Recognition of a bacterial molybdopterin synthase sulfur carrier subunit by an antibody Fv

The binder covers a surface of the sulfur carrier subunit formed mostly by strands and loops, with a helix at its margin. Nonpolar side chains lie there among amides and charged groups. Every structure and binding outcome described here is computed rather than measured.

Target sequence: MKVNVLAFGIAKEIVGGSTVEVELTSDATVGELRAELEEQYPRLAQLASFMIAVNNEYAVADNALQQRDEIAIIPPVSGG

Starting Fv: VH: EVKLHQSGAELVNPGASVKISCKAPGYNISNFLLEWVKQRPGHGLEWIGEIFALYGYINYNEKFKDKATFTADTSSNTAYMQLSSLTSDDSAVYYCAKGGSGYWGQGTTVTVSS VL: DIELTQSPSSMYASLGERVTITCKASQDINGYLNWFQQKPGKSPKTLIYHLDNLVDGVPSRFSGSGSGQDYSLIISSLEFEDMGIYYCLQRFSDQKTFGGGTKLELK

Folding the sequences together gives this model.
């Protein structure tokens, strides 16, 4: 399964664009997407925290992803 | 059925500030991306910016970053937009909206007396 | 900023007519586009989010399509209550922008 992930703020500079395509297993979760992003982009792992929003809402690690979901990297608060 | 509820109309003097509130009955205001939109007569819709309060994420349209300030109060489940240094160009209807598939508030009319 | 150009800016159409409103982006926005309807004196209402997802309660005569830079809102058979102004919004950029609107009037 390939998903497109929107990147906002500093995340846009880290991934090198407004979106990044990530290949996942067909039943991947938010937590698995986060792990893949951190592996591919070590600078994301170095942030104090970043979050994955699914369809513009809070999402927990166990939430399943679908290819049509709107997925975004929400960068951490400046100074936090 | 769930709708965003905004504070009432404001008539203000030039140079003053105004603070518009937005409530989301049935939702935690911090758990979704909340957007603020301006509509002047004859000018369509203009995106002011957005807040995702759970993460402390705030992103302003560059045009409005010296005009608008977003905050949220989790204890009252209320989001706010403050507009500063008001001029006649700030006279408009202002909306809050839940991002994505979201609902819109009823709008808050701000009139800056000239 | 990504500019959205809506066409037409205004139009008249008859009941039962198929209506197409277009939204052209200044760059590829990969389907990150929403459509809104605003009736006179009312706040906007989301019709379609993320290209072609119909919001619950929106009539099935509304649909969205497109790719790349070119997007359309389609009303398959115009109803009296469909009068109003239609806006597109791109959500591809963190600097979101609305189209200029399309005013739809009954003939």
């Amino acid at each position: 399964m390939k998903v497109n992930v929107l990147a906002f703020g500093i995340a846009k500079e880290i991934v090198g664009g407004s979106t990044v395509e990530v290949e996942l297993t067909s039943d991947a979760t938010v937590g698995e997407l986060r792990a893949e992003l951190e592996e591919q982009y070590p600078r994301l792992a170095q942030l104090a925290s970043f979050m994955i929003a699914v369809n513009n809402e809070y999402a927990v690690a166990d939430n399943a992803l679908q290819q049509r979901d709107e997925i975004a990297i929400i960068p951490p608060v400046s100074g936090g | 059925e769930v709708k965003l509820h905004q504070s009432g109309a404001e008539l203000v003097n030039p140079g003053a500030s105004v603070k518009i509130s937005c409530k989301a009955p049935g939702y935690n205001i911090s758990n979704f991306l909340l957007e603020w939109v301006k509509q002047r007569p004859g000018h369509g819709l203009e995106w002011i910016g957005e807040i995702f309060a759970l993460y402390g994420y705030i992103n302003y349209n560059e045009k409005f970053k010296d005009k608008a300030t977003f905050t949220a109060d989790t204890s009252s489940n209320t989001a706010y937009m403050q507009l500063s240094s008001l001029t006649s160009d700030d006279s408009a209807v202002y909306y809050c909206a839940k991002g994505g598939s979201g609902y819109w508030g009823q709008g808050t009319t701000v009139t800056v007396s000239s | 900023d990504i500019e959205l150009t809506q066409s037409p800016s205004s139009m008249y159409a008859s009941l039962g007519e198929r209506v197409t409103i277009t939204c052209k982006a200044s760059q590829d926005i990969n389907g990150y586009l929403n459509w809104f309807q605003q009736k006179p004196g009312k706040s906007p209402k989301t019709l379609i989010y993320h290209l072609d997802n119909l919001v619950d309660g929106v009539p099935s005569r509304f649909s969205g399509s497109g790719s790349g830079q070119d997007y359309s809102l389609i009303i398959s058979s115009l109803e009296f209550e469909d009068m109003g102004i239609y806006y597109c919004l791109q959500r591809f950029s963190d600097q979101k922008t609305f189209g200029g609107g399309t005013k739809l009037e009954l003939k």

The prefixes H: and L: mark the binder's heavy and light chains, and unprefixed residues belong to the target. Numbering runs sequentially along each chain. Each trial is made on, and compared with, the best design so far, called the working design.

Trial 1. The swaps are H:phenylalanine 32 to histidine and H:glycine 56 to tryptophan. The phenylalanine, in CDR-H1, lies against Glu57, while the glycine, in CDR-H2, grazes Val77. The variant is annotated as affinity-lowering in the prediction and is dropped. Histidine still meets Glu57 and tryptophan still only grazes Val77, so the contacts do not explain the decline.

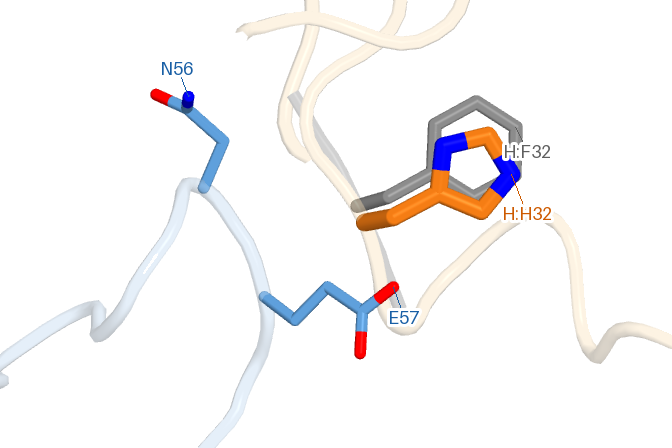
H:phenylalanine 32 to histidine beside Asn56 and Glu57, with the old side chain gray, the new one orange and target residues blue. In every panel, a dashed line is a polar contact in that particular model; the text counts only contacts that most of the models share.

Trial 2. The swap is H:glutamate 50 to valine, at a CDR-H2 position without steady target contact. I'd call it neutral for predicted binding, and the glutamate stays. Valine makes no steady contact either. H:Tyr55 picks up Phe50, Pro75 and Pro76, while H:Phe52 leaves Glu57 and L:His50 leaves Glu70, changes that may cancel.

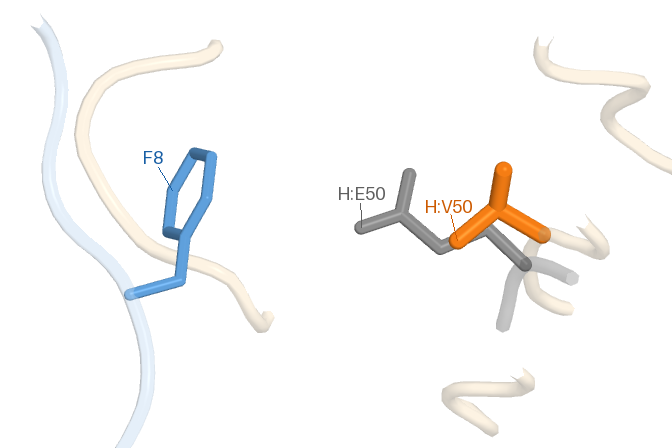
H:glutamate 50 to valine, shown with Phe8.

Trial 3. The swaps are H:tyrosine 55 to tryptophan and L:asparagine 53 to glutamine. The tyrosine rests on Met51 and Tyr58, and the asparagine, in CDR-L2, brushes Arg68. Where these swaps are made, predicted affinity slips, and neither is kept. Tryptophan retains only Met51, glutamine has no steady partner, and the backbone hydrogen bond from H:Asn31 to Tyr58 disappears. The larger ring may fit poorly here, though its effect is not isolated.

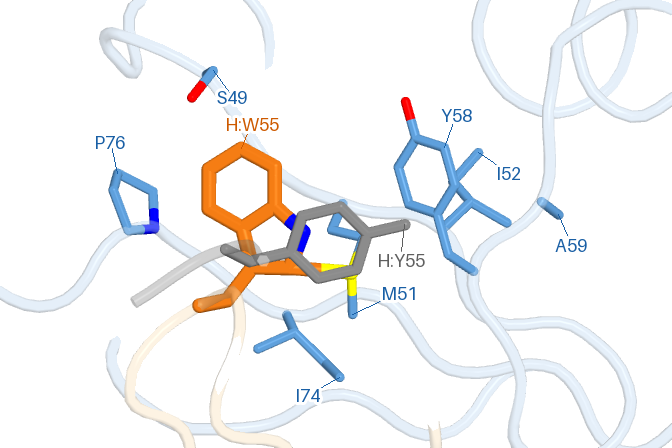
H:tyrosine 55 to tryptophan among target residues including Met51, Tyr58 and Ile74.

Trial 4. The swaps are H:asparagine 31 to phenylalanine and L:histidine 50 to tryptophan. The asparagine bonds to Tyr58 backbone to backbone; the histidine lies on Glu70 and hydrogen-bonds to the Arg68 backbone. The variant is annotated as affinity-preserving in the model, leaving the working design unchanged. Phenylalanine keeps the backbone bond and leans on Tyr58. Tryptophan spreads over Arg68, Asp69 and Glu70 but gives up the hydrogen bond, perhaps offsetting the added packing.

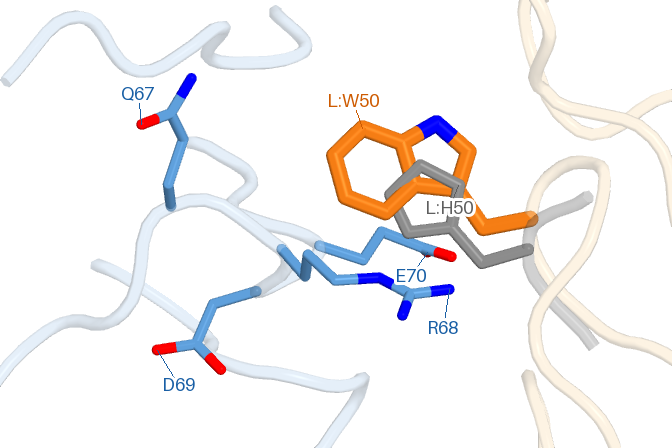
L:histidine 50 to tryptophan beside Gln67, Arg68, Asp69 and Glu70.

Trial 5. The swap is H:leucine 33 to phenylalanine. This CDR-H1 leucine sits against Asn56, and their backbones share a hydrogen bond. I'd call the swap a winner for predicted binding, and it enters the working design. Phenylalanine preserves both interactions and also reaches Ile74, while H:Tyr55 gains a hydrogen bond to the Ile52 backbone. The longer, flat side chain probably covers nonpolar surface that leucine cannot reach.

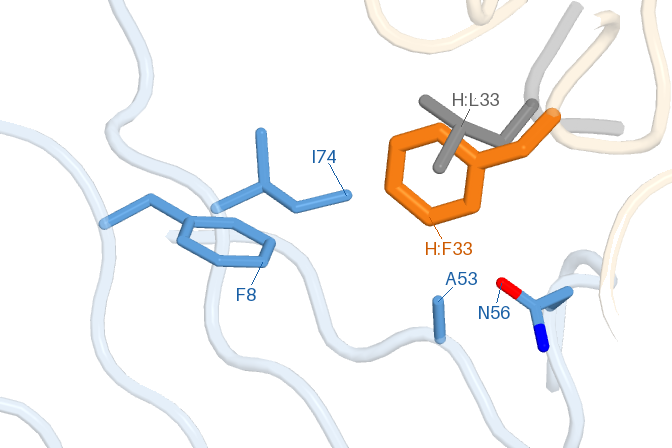
H:leucine 33 to phenylalanine among Phe8, Ala53, Asn56 and Ile74.

Trial 6. The swaps are H:asparagine 31 to leucine and H:glycine 99 to alanine. The asparagine now rests on Tyr58 as well as bonding to its backbone, and the glycine, in CDR-H3, skims Asn56. With these swaps, computed affinity is preserved, and neither is adopted. Leucine reproduces the asparagine's contacts, and alanine settles against Asn56. Position 31 seems tolerant, as suits a residue that bonds through its main chain.

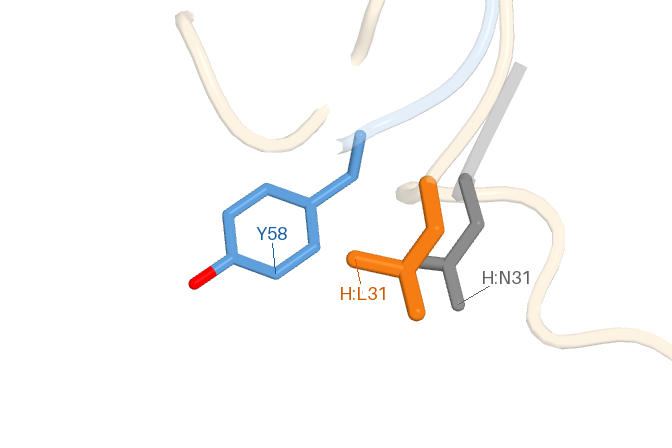
H:asparagine 31 to leucine beside Tyr58.

Trial 7. The swaps are H:tyrosine 55 to asparagine and H:isoleucine 58 to leucine, both in CDR-H2. The tyrosine contacts Met51, Ile52, Ala53, Tyr58 and Ile74 and hydrogen-bonds to the backbones of Ile52 and Ala59. The isoleucine has no steady partner. The variant is annotated as affinity-enhancing in the prediction, and both swaps are carried forward. Asparagine keeps Met51 and bonds to the Pro75 backbone, while H:Leu54 gains Met51 and H:Tyr57 gains Pro75. A small amide may let the loop seat more closely, although the leucine, still without steady contact, could contribute indirectly.

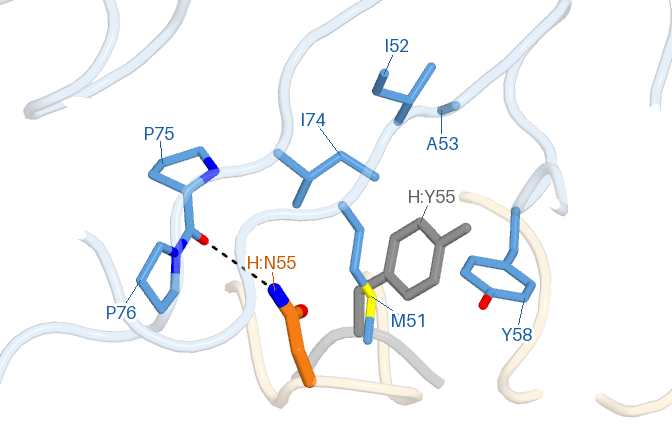
H:tyrosine 55 to asparagine among target residues including Met51, Tyr58, Ile74 and Pro75.

Trial 8. The swaps are H:tyrosine 27 to histidine and L:tyrosine 32 to serine. The former tyrosine has no steady target contact; the latter, in CDR-L1, covers Leu6, Thr19 and Glu70. I'd call the pair a heavy loser for predicted binding, and it is discarded. His27 of the heavy chain remains out of contact, serine only brushes Leu6, and L:Tyr49 loses Asn55. Removing the broad light-chain ring is the likelier cause, since serine cannot span that patch.

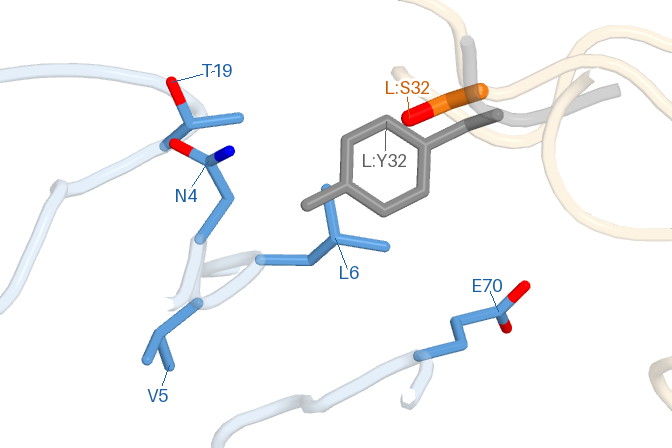
L:tyrosine 32 to serine near target residues including Leu6, Thr19 and Glu70.

Trial 9. The swaps are H:leucine 54 to tryptophan and H:glycine 99 to leucine. The leucine lies on Met51 and Tyr58, and the glycine grazes Asn55 and Asn56. Where these are made, predicted affinity falls sharply, so the working design stands. Tryptophan keeps the same partners, but H:Leu99 finds no steady contact, and L:Tyr49, L:His50 and L:Asn53 lose contacts with Asn55, Glu70 and Arg68, respectively. Added bulk at either site may disturb the seating of the light chain.

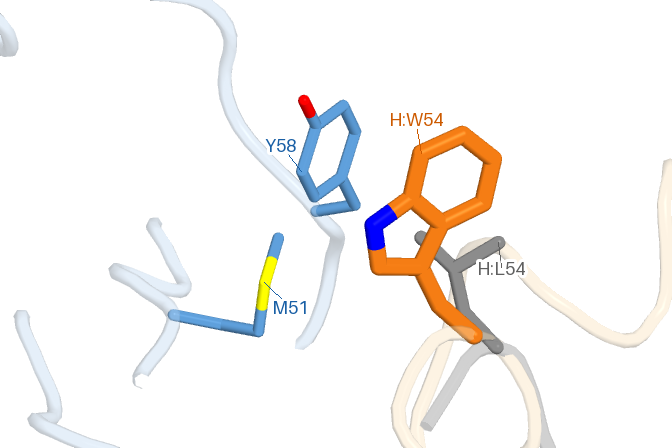
H:leucine 54 to tryptophan beside Met51 and Tyr58.

Trial 10. The swaps are L:arginine 91 to leucine and L:serine 93 to leucine, both in CDR-L3. The arginine forms a salt bridge with Glu70, and the serine skims Phe8. The variant is annotated as strongly affinity-lowering in the model and is set aside. Both leucines make only glancing contacts, and the links to Asn55 and Arg68 from L:Tyr49 and L:Asn53 lapse. Leaving Glu70 without its positive partner probably accounts for much of the loss.

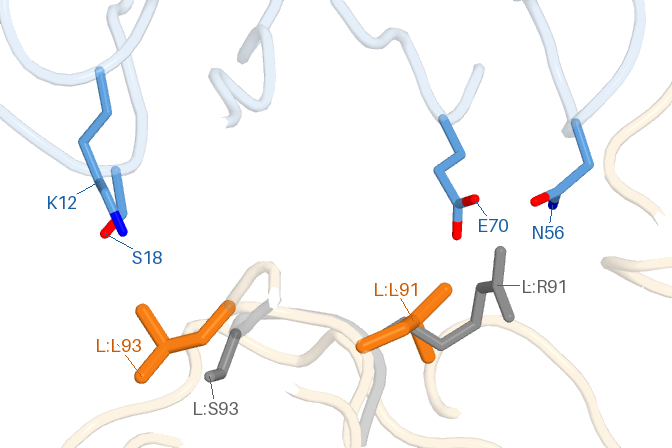
L:arginine 91 to leucine and L:serine 93 to leucine, shown with Lys12, Ser18, Asn56 and Glu70.

Trial 11. The swaps are H:asparagine 31 to glycine and L:lysine 96 to histidine. The asparagine holds its backbone bond to Tyr58, while the lysine, in CDR-L3, has only a passing contact with Phe8. I'd call the pair a winner for predicted binding, and both join the working design. Glycine retains the backbone bond, and histidine rests on Phe8. In addition, H:Phe33 reaches Phe8, H:Lys98 lies against Glu57, and L:Asp94 bonds to the Gly9 backbone. Rings gathering around Phe8 are a plausible reason, but neither swap is tested alone.

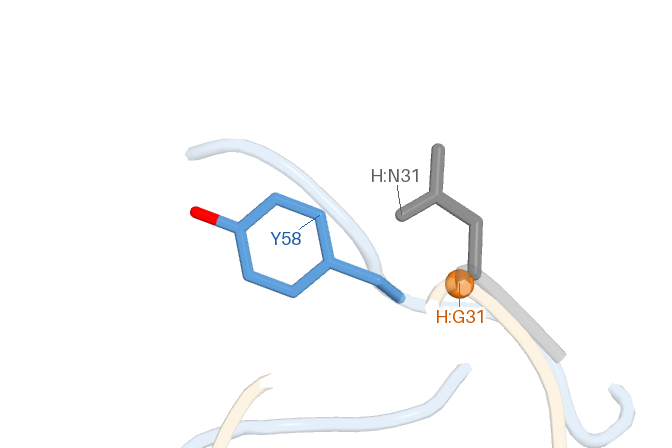
H:asparagine 31 to glycine beside Tyr58.

Trial 12. The swaps are H:phenylalanine 32 to alanine and L:arginine 91 to lysine. The phenylalanine lies against Glu57, and the arginine pairs with Glu70. With these swaps, modelled affinity drops steeply, and both are rejected. Alanine still touches Glu57, and lysine keeps the salt bridge while adding a hydrogen bond to Asn56. However, H:Phe33 and H:Tyr57 both lose Phe8. The missing ring may have braced the heavy-chain loops, though the lysine cannot be cleared of a part.

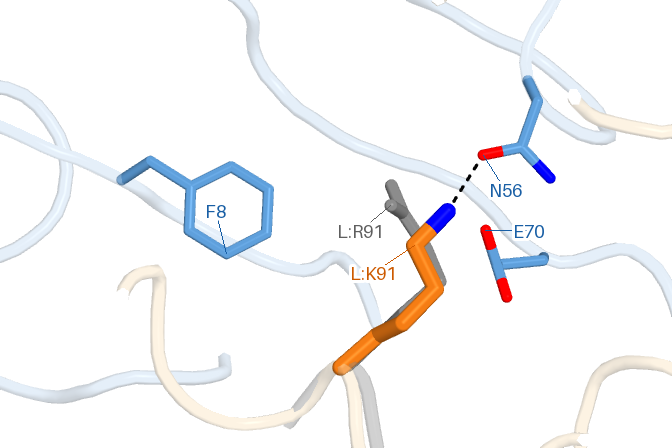
L:arginine 91 to lysine near Phe8, Asn56 and Glu70.

Trial 13. The swaps are H:phenylalanine 32 to asparagine and L:aspartate 94 to valine. The phenylalanine contacts Glu57; the aspartate, in CDR-L3, rests on Phe8, bonds to the Gly9 backbone and forms a salt bridge with Lys12. The variant is annotated as strongly affinity-lowering in the prediction and is not kept. The binder shifts on the target, and the new asparagine only brushes Asn56 and Glu57. Valine meets Leu6, Phe8 and Ser18 but cannot replace the carboxylate's polar bonds. Either swap could drive the loss.

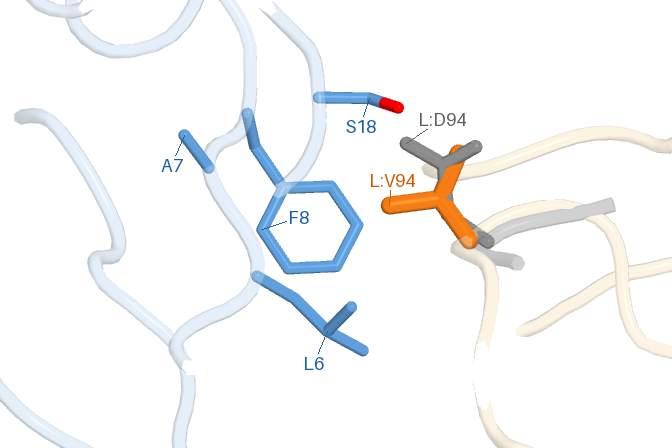
L:aspartate 94 to valine near Leu6, Ala7, Phe8 and Ser18, with the old binder laid onto the new pose.

Trial 14. The swap is H:phenylalanine 32 to leucine, again at the residue lying against Glu57. I'd call it a heavy loser for predicted binding, and phenylalanine stays. Leucine still touches Glu57, yet H:Phe33 loses Phe8 and H:Phe52 loses Glu57. This lone swap suggests that the phenyl ring positions its neighbours, a reading consistent with the histidine, alanine and asparagine variants.

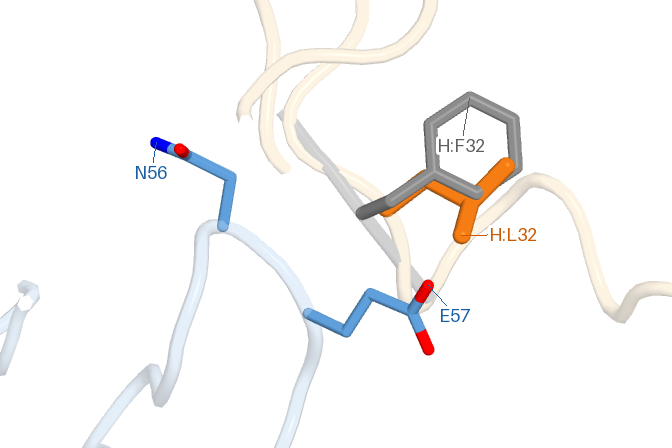
H:phenylalanine 32 to leucine beside Asn56 and Glu57.

Trial 15. The swaps are H:glycine 99 to tyrosine and L:tyrosine 32 to methionine. The glycine skims Asn55 and Asn56, and the tyrosine covers Leu6, Thr19 and Glu70. Where these are made, predicted affinity falls far, and the working design is retained. Methionine holds Leu6 and Thr19 but not Glu70. H:Tyr99 only grazes Asn56, and the backbone of H:Gly100 loses its hydrogen bond to that residue. Crowding in CDR-H3 and reduced cover from CDR-L1 may both contribute.

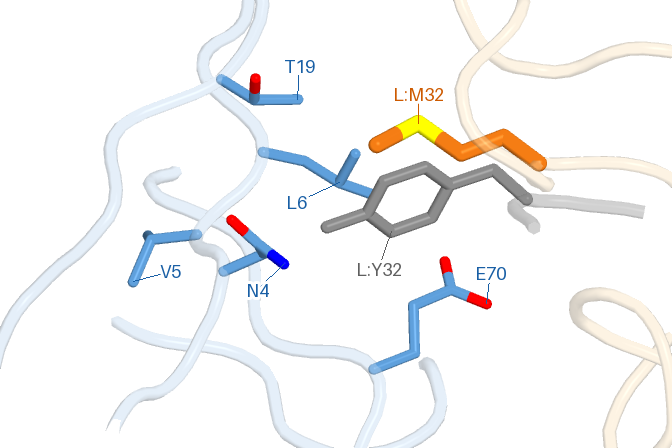
L:tyrosine 32 to methionine near target residues including Leu6, Thr19 and Glu70.

Trial 16. The swap is H:phenylalanine 33 to valine. The ring contacts Phe8, Asn56 and Ile74, and the backbone bonds to Asn56. The variant is annotated as affinity-lowering in the model and is dropped. Valine keeps both interactions with Asn56 but misses Phe8 and Ile74. Like the original leucine, it appears too short to reach this nonpolar patch.

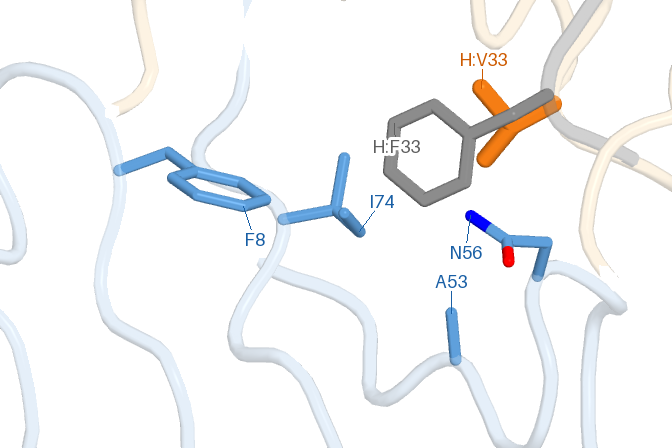
H:phenylalanine 33 to valine among Phe8, Ala53, Asn56 and Ile74.

Trial 17. The swaps are H:phenylalanine 52 to valine and H:leucine 58 to asparagine. The phenylalanine spans Glu57, Tyr58 and Ile74, while the leucine brushes Val77 and Ser78. I'd call the pair a loser for predicted binding, and it is not adopted. Valine retains only Ile74, the new asparagine has no steady contact, and H:Asn55 loses a hydrogen bond to the Ser49 backbone. Lost aromatic cover is a likely, though unisolated, cause.

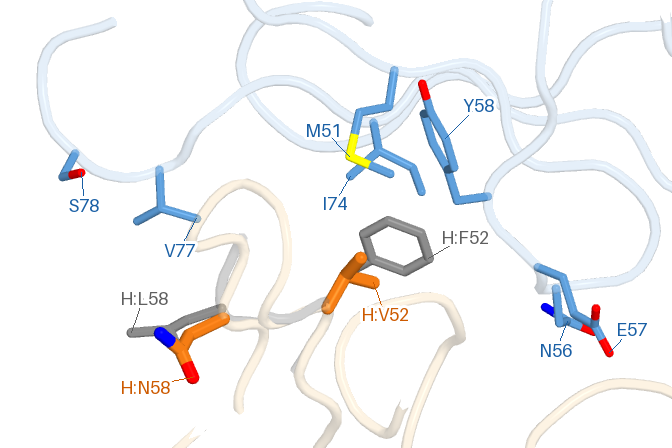
H:phenylalanine 52 to valine and H:leucine 58 to asparagine, with target residues including Glu57, Tyr58, Ile74 and Val77.

The best design overall is that of trial 11, carrying H:Gly31, H:Phe33, H:Asn55, H:Leu58 and L:His96. It is predicted to bind far better than the starting Fv, with a confidently modelled interface.

Final Fv: VH: EVKLHQSGAELVNPGASVKISCKAPGYNISGFFLEWVKQRPGHGLEWIGEIFALNGYLNYNEKFKDKATFTADTSSNTAYMQLSSLTSDDSAVYYCAKGGSGYWGQGTTVTVSS VL: DIELTQSPSSMYASLGERVTITCKASQDINGYLNWFQQKPGKSPKTLIYHLDNLVDGVPSRFSGSGSGQDYSLIISSLEFEDMGIYYCLQRFSDQHTFGGGTKLELK

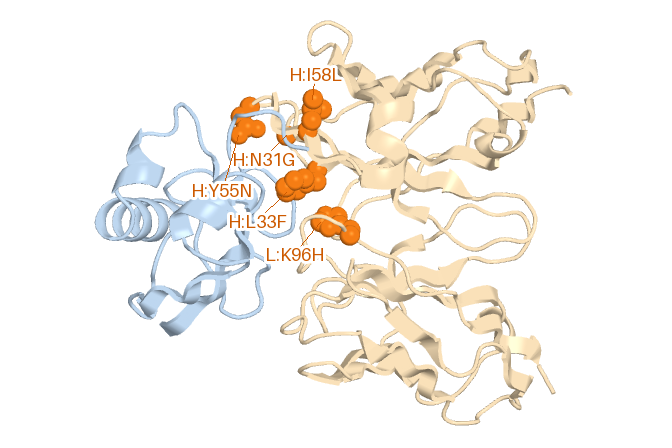
The whole final complex, with the target pale blue, the binder pale orange and side chains that differ from the start as orange spheres.

For this target, the predictions favor aromatic cover of the patch around Phe8 and Ile74, supplied by H:Phe33, H:Phe52, H:Tyr57 and L:His96. The clearest evidence comes from lone swaps: phenylalanine outperforms leucine and valine at H:33, and leucine at H:32, beside Glu57. L:Tyr32 provides a further broad ring over Leu6, Thr19 and Glu70.

The favored design also matches the target's charges, with H:Lys98 at Glu57, L:Arg91 at Glu70, L:Asp94 at Lys12 and L:Asp52 at Arg68. Backbone bonds from H:31 and H:33 hold Tyr58 and Asn56, and H:31 needs no side chain for this. At H:55, a small amide able to bond to the target's backbone appears suitable.

The predictions argue against shrinking the interface rings and, less directly because the swaps come in pairs, against nonpolar replacements for L:Arg91 or L:Asp94, tryptophan at H:54 or H:55, and bulky residues at H:99.